# A nanobody at the surface of a YcfA family protein

The surface this nanobody covered on its target, a bacterial YcfA family protein, centred on a helix with exposed glycines and aliphatic side chains. Nearby loops and a strand added aromatic rings and positive charges. All structures and binding effects described here came from computational prediction, with nothing measured at the bench.

Target sequence: MAIDFFKIRGLTAGEIIGALLADGFVWRKSRRGTSHRRYFHNDGRRVTVAFHGANTTFVPKTLKSMVEEQAGWTEDDLVRLGLMKR

Starting nanobody: EVQLLESGGGEVQPGGSLRLSCAASGFTYGYSIDSWYRQAPGKQREWVSVIWDNGKTVYAESVKGRFTISRDNAKNTLYLQMSSLRAEDTAVYYCAKFVFYRNGDSEQYWGQGTLVTVKP

Numbering runs sequentially along each chain, without an antibody scheme. Each round edited the best design so far, called the template.

## CDR3 and the target's strand

Round 1 combined Y29F, K56R, F98Y and S106A, and the predicted effect on binding was positive. Binder Y98 kept the phenylalanine's packing against target I17, L21 and W27, and added packing and a hydrogen bond with target Y39. Binder A106 bonded to target R37 through its backbone and touched target F51. In the binder's other loops, R56 kept lysine's bond to the target G82 backbone, while position 29 made no lasting contact.

Binder W52 also gained target A19, and binder D105 formed a salt bridge with target R37. Tyrosine plausibly suited a greasy patch with a polar partner at its edge, though no edit was isolated. All four were carried forward.

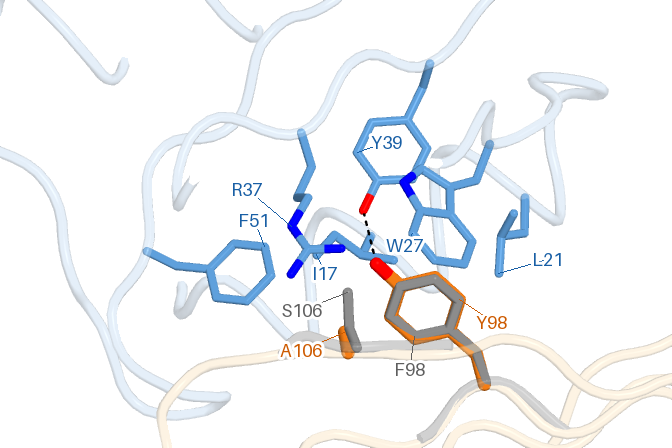
F98Y and S106A, with old side chains gray, new ones orange, and target residues including W27, R37 and Y39 blue. Here and below, any dashes link polar atoms that lie close in one sampled model; the discussion ignores those that don't recur across predictions.

## Around the target's helix

Under round 2's Y31V and F100D, predicted affinity moved sharply downward. Both binder rings had covered target G14 and A54, with F100 also reaching target I17, F51 and G53. The variant could not be placed reliably. Aspartate probably suited this nonpolar patch poorly, since burying a charge is costly.

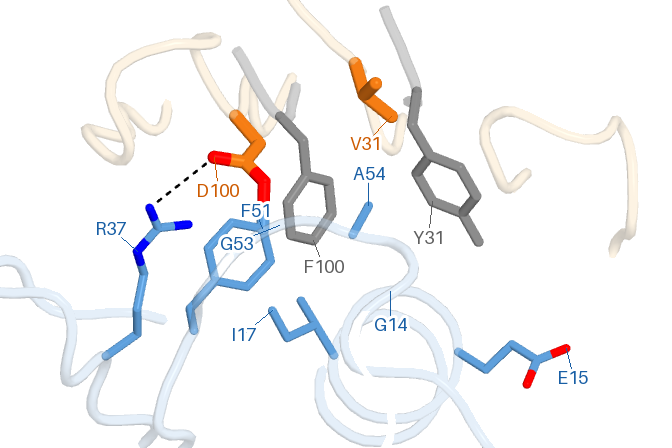
F100D and Y31V beside target G14, I17, F51 and A54.

Round 3's variant, Y31P with I33F, was predicted to bind far less tightly than the template. Proline kept target A54, and phenylalanine kept target I17 and G18 while adding L21, but both positions lost target G14. Binder W52 also lost target A19. A bulkier residue at 33 may have disturbed the close fit that the helix's glycines allowed.

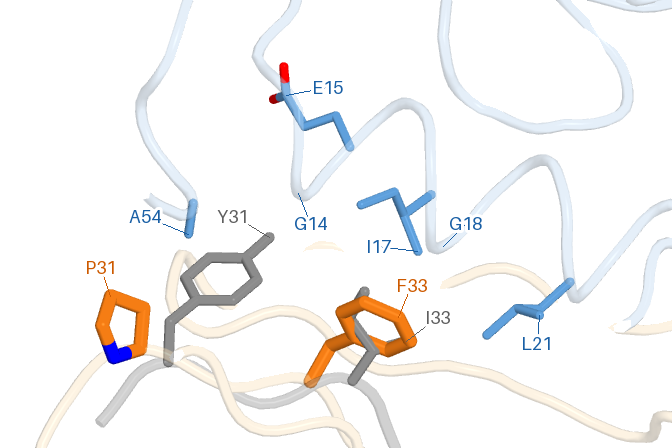
I33F and Y31P with target G14, I17, G18, L21 and A54.

## The CDR1 and CDR3 contacts

Round 4 brought G30S and A106S, and the modelled binder now engaged the target more readily. The restored serine hydrogen-bonded to target R37, where alanine had used its backbone, and stayed against target F51. Binder position 30 had no stable contact before or after, so any contribution there may have come through loop shape. Both edits joined the template.

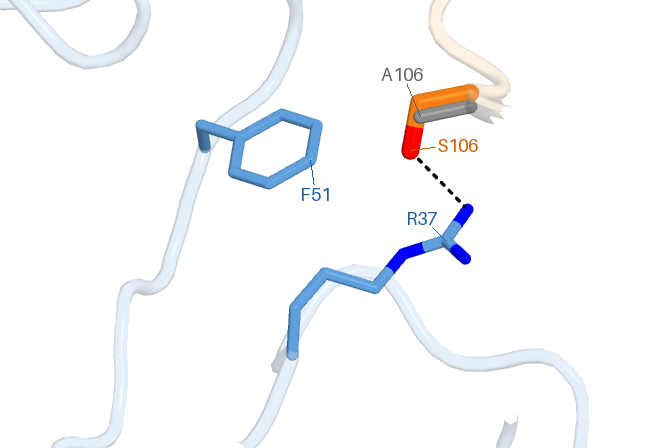
A106S next to target R37 and F51.

In round 5, the model suggested that Y98L and F100S left affinity far lower than before. No dependable arrangement emerged. The two binder rings had spanned the target from W27 and Y39 across I17 to A54. Smaller replacements presumably left gaps, and leucine had no hydroxyl to offer target Y39.

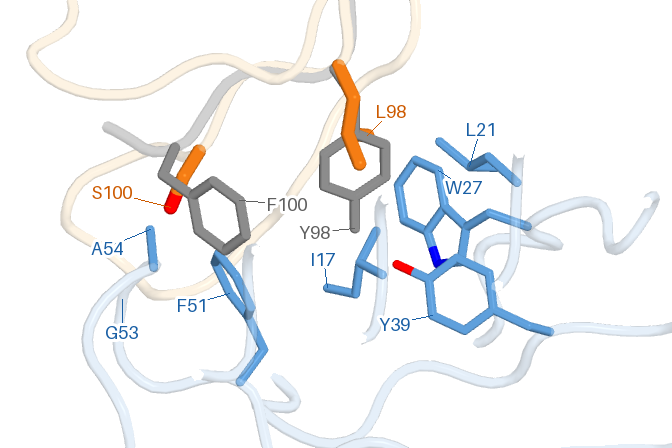
Y98L and F100S among target I17, W27, Y39 and F51.

Round 6 paired Y31R with D105N, and the computed effect on binding was strongly negative. Arginine traded tyrosine's packing on target G14 and A54 for a hydrogen bond to target N55. Neutral asparagine gave up the salt bridge and only grazed target R37. Binder F100 lost target G14 and G53, and binder S106 lost target F51. New polar links, from binder R56 to target E15 and binder G104 to target R37, apparently could not compensate.

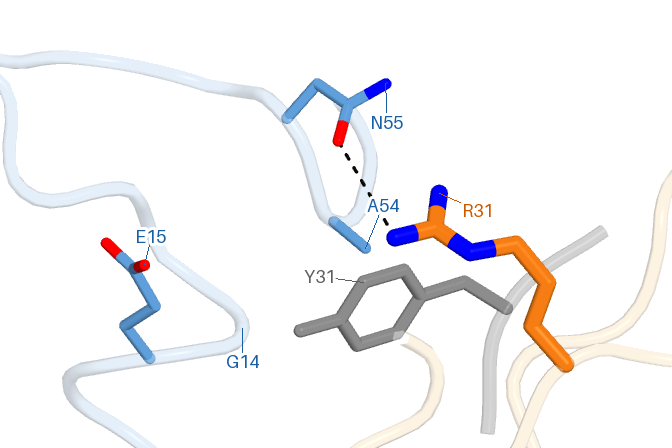
Y31R near target G14, E15, A54 and N55.

Under I33L and Q108Y in round 7, expected affinity fell steeply. Binder I33 had rested on target G14, I17 and G18, and binder Q108 on target W27. Leucine's different branching or tyrosine's bulk might have spoiled the fit, but the structure was too uncertain to tell.

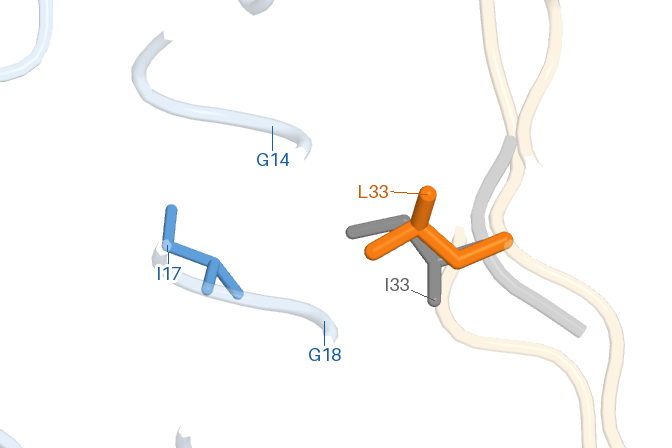
I33L against target G14, I17 and G18.

## CDR2 and CDR3 across the site

Round 8's variant carried Y31R, R56L, F100P and S106D, and was predicted to bind much less tightly than the template. It had no trustworthy placement. The edits removed two rings covering target G14 and A54, along with the side chain that bonded to target G82. Proline may also have bent CDR3, leaving aspartate's effect near target R37 unclear.

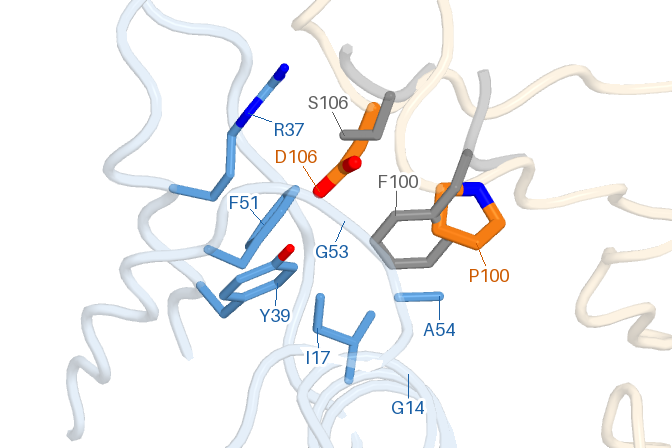
S106D and F100P laid onto the template's pose, with target I17, R37 and F51.

With N54Y, R56W, Y98M and S106Y in round 9, the binder was expected to engage the target far less readily. Its new contacts were unresolved. In the template, binder N54 had only brushed target E15, and R56 had bonded to target G82. Methionine could not reproduce tyrosine's bond to target Y39, and a ring at binder position 106 may have crowded target R37 and F51.

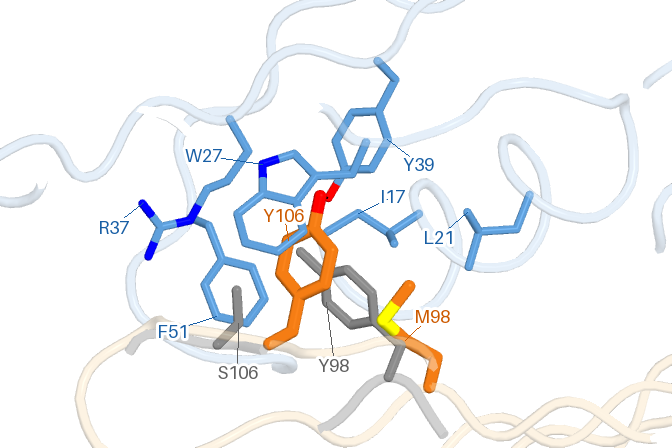
Y98M and S106Y alongside target W27, R37, Y39 and F51.

For round 10, the model suggested that R56Y, G104Y, S106M and Q108V left affinity much lower. The original residues had met the target at G82, lightly at F51 and H52, at R37 and F51, and at W27, respectively. Lost hydrogen bonds and added bulk were plausible causes, though no reliable complex was available to confirm either.

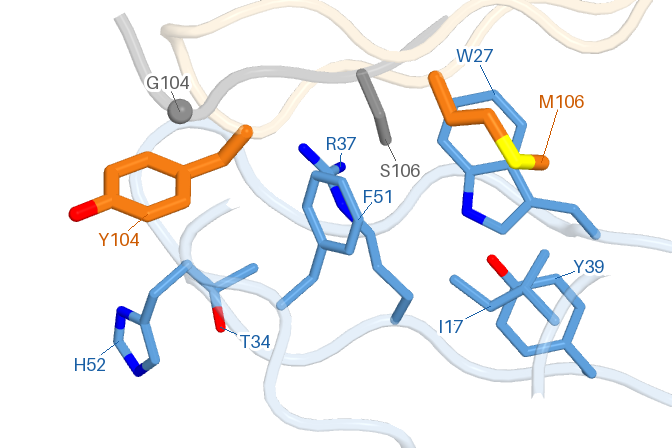
S106M and G104Y near target R37, Y39, F51 and H52.

Round 11 tried V58Y and F100L, and the predicted effect was heavily negative. The binder's position became uncertain. Tyrosine may have been too large for valine's place against target L81, while leucine, although hydrophobic, lacked the broad flat face that binder F100 had laid among target G14, I17 and F51.

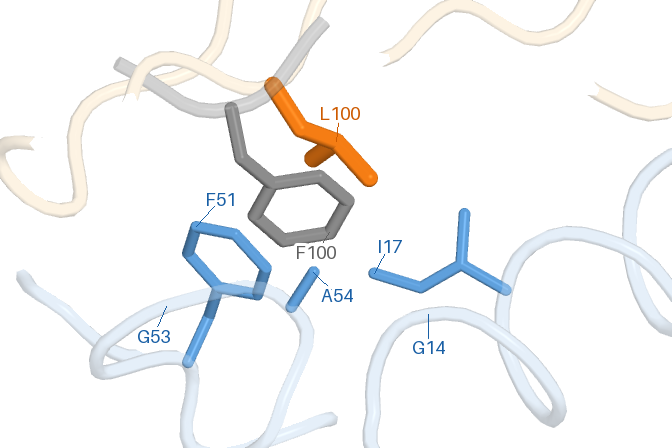
F100L surrounded by target G14, I17, F51, G53 and A54.

Under round 12's R56F and E107D, computed affinity moved downward, though less drastically. Phenylalanine still touched target G82 but lost the hydrogen bond to its backbone. Aspartate kept the contact with target W27 and the salt bridge to target K29 but, one carbon shorter, no longer packed along that lysine. The surviving contacts perhaps limited the damage.

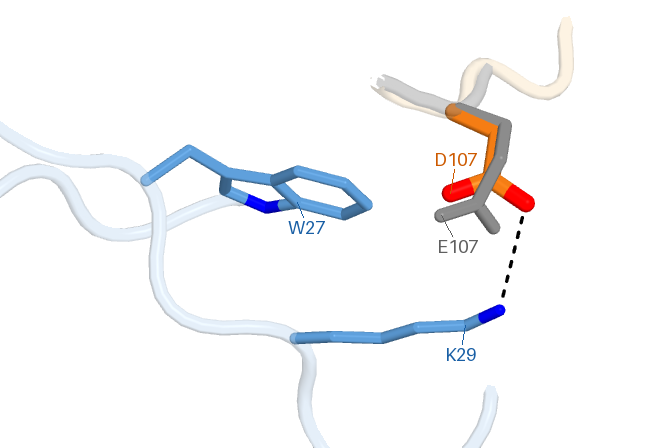
E107D beside target W27 and K29.

Round 13's variant, with Y31F, I33F, Y98V and V99I, was modelled as binding far more weakly than the template. No credible binding geometry came out. Binder V99 had made no steady contact, and F31 preserved the ring that had covered target G14 and A54. The likelier causes were bulk at 33 against the helix and a valine at 98 too short to reach target Y39.

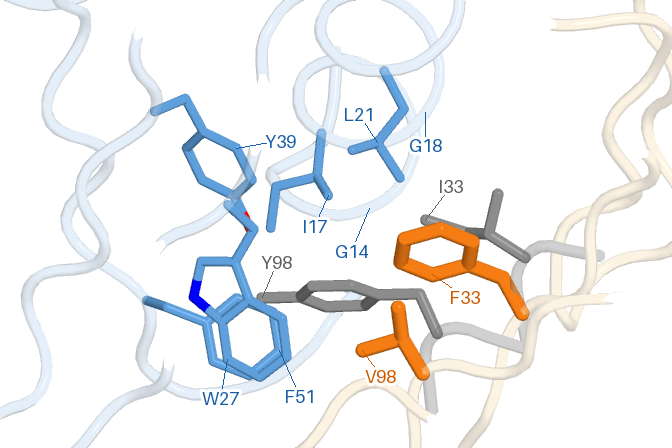
Y98V and I33F with target I17, G18, L21, W27 and Y39.

## Around the target's E15 and R37

Round 14 introduced Y31N, N54D, G104Y and S106N, and the binder was predicted to bind much less readily. Binder N31 lost target G14 and scarcely reached A54, while binder D54 put a negative charge beside target E15. Binder N106 packed on target W27 and F51 but dropped the bond to R37.

Binder Y104 gained packing on target F51 and H52 and a backbone bond to R37, and binder R56 formed a salt bridge with target E15. These gains seemed outweighed, especially as binder I33 and W52 both lost helix contacts.

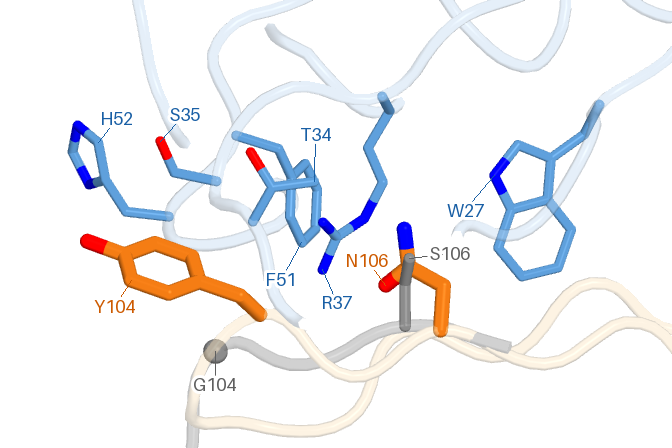
S106N and G104Y among target W27, R37, F51 and H52.

In round 15, the model indicated that W52N and N54R left affinity far below the template's. Binder W52 had lain across target E15, G18 and A19 and bonded to the backbone of G14 and E15. Asparagine could hardly cover that area. Arginine at 54 might have paired with target E15, but the complex was too poorly defined to show it.

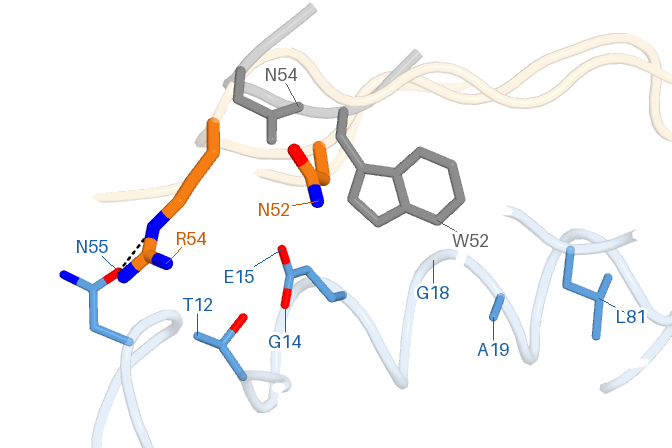
W52N and N54R by target G14, E15, G18 and A19.

Round 16 combined W52T, V58Y, D105Y and S106D, with a strongly negative computed effect on binding. Again the binder found no convincing position. Its tryptophan over the helix was gone, a larger residue replaced the valine beside target L81, and both partners of target R37 had changed. Any of these could have contributed.

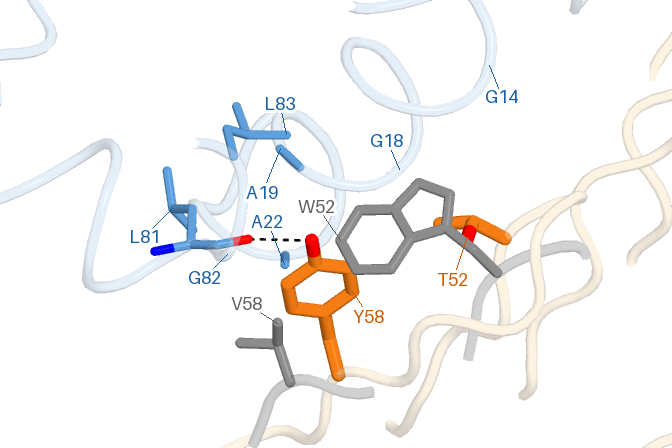
W52T and V58Y with target G18, A19, A22 and L81.

## CDR3 between the target's W27 and H52

Under Y98M and G104S in round 17, predicted affinity dropped a long way. Methionine kept only target W27, losing I17, L21 and Y39. Binder F100 lost target G14 and G53, and binder E107 lost target W27, suggesting that Y98 had helped seat the loop. Binder S104 gained packing and a hydrogen bond with the backbone at target H52, and binder R56 paired with target E15, apparently too little in return.

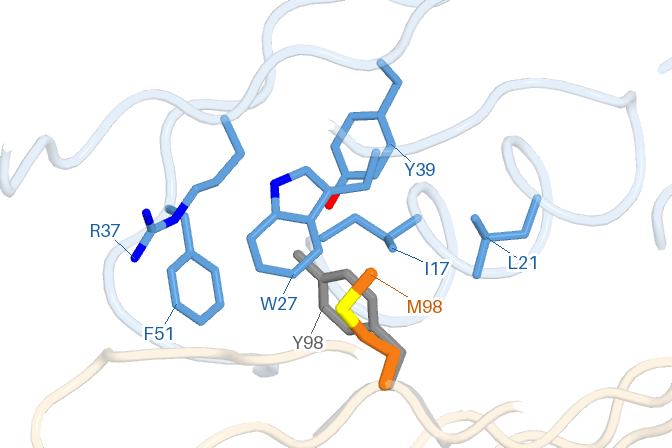
Y98M facing target I17, L21, W27 and Y39.

## The whole interface

The best design was the template from round 4. It differed from the start by Y29F, G30S, K56R and F98Y, and its predicted binding was far better.

Final sequence: EVQLLESGGGEVQPGGSLRLSCAASGFTFSYSIDSWYRQAPGKQREWVSVIWDNGRTVYAESVKGRFTISRDNAKNTLYLQMSSLRAEDTAVYYCAKYVFYRNGDSEQYWGQGTLVTVKP

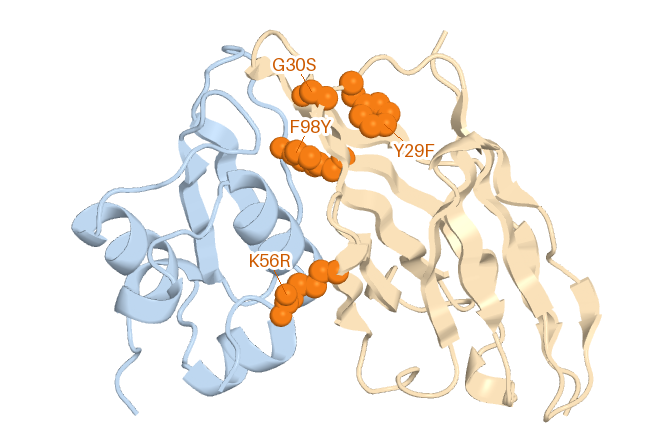
The final complex, with the target pale blue, the binder pale orange and side chains that differ from the start as orange spheres.

The predictions favored a binder that covered the target's helix and neighbouring loop with aromatic rings at 31, 52 and 100, and isoleucine at 33. At binder position 98 they favored tyrosine, which combined hydrophobic packing with a bond to target Y39. Around that core, the preferred design offered R56 to the target's G82 backbone, acidic D105 and small polar S106 to target R37, and E107 to target K29.

Because edits always came in groups, these preferences remain inferences. The predictions argued against shrinking the core rings, putting charge or proline in their place, or adding bulk at binder positions 33, 58 and 106. Extra contacts at the rim never made up for lost packing at the centre.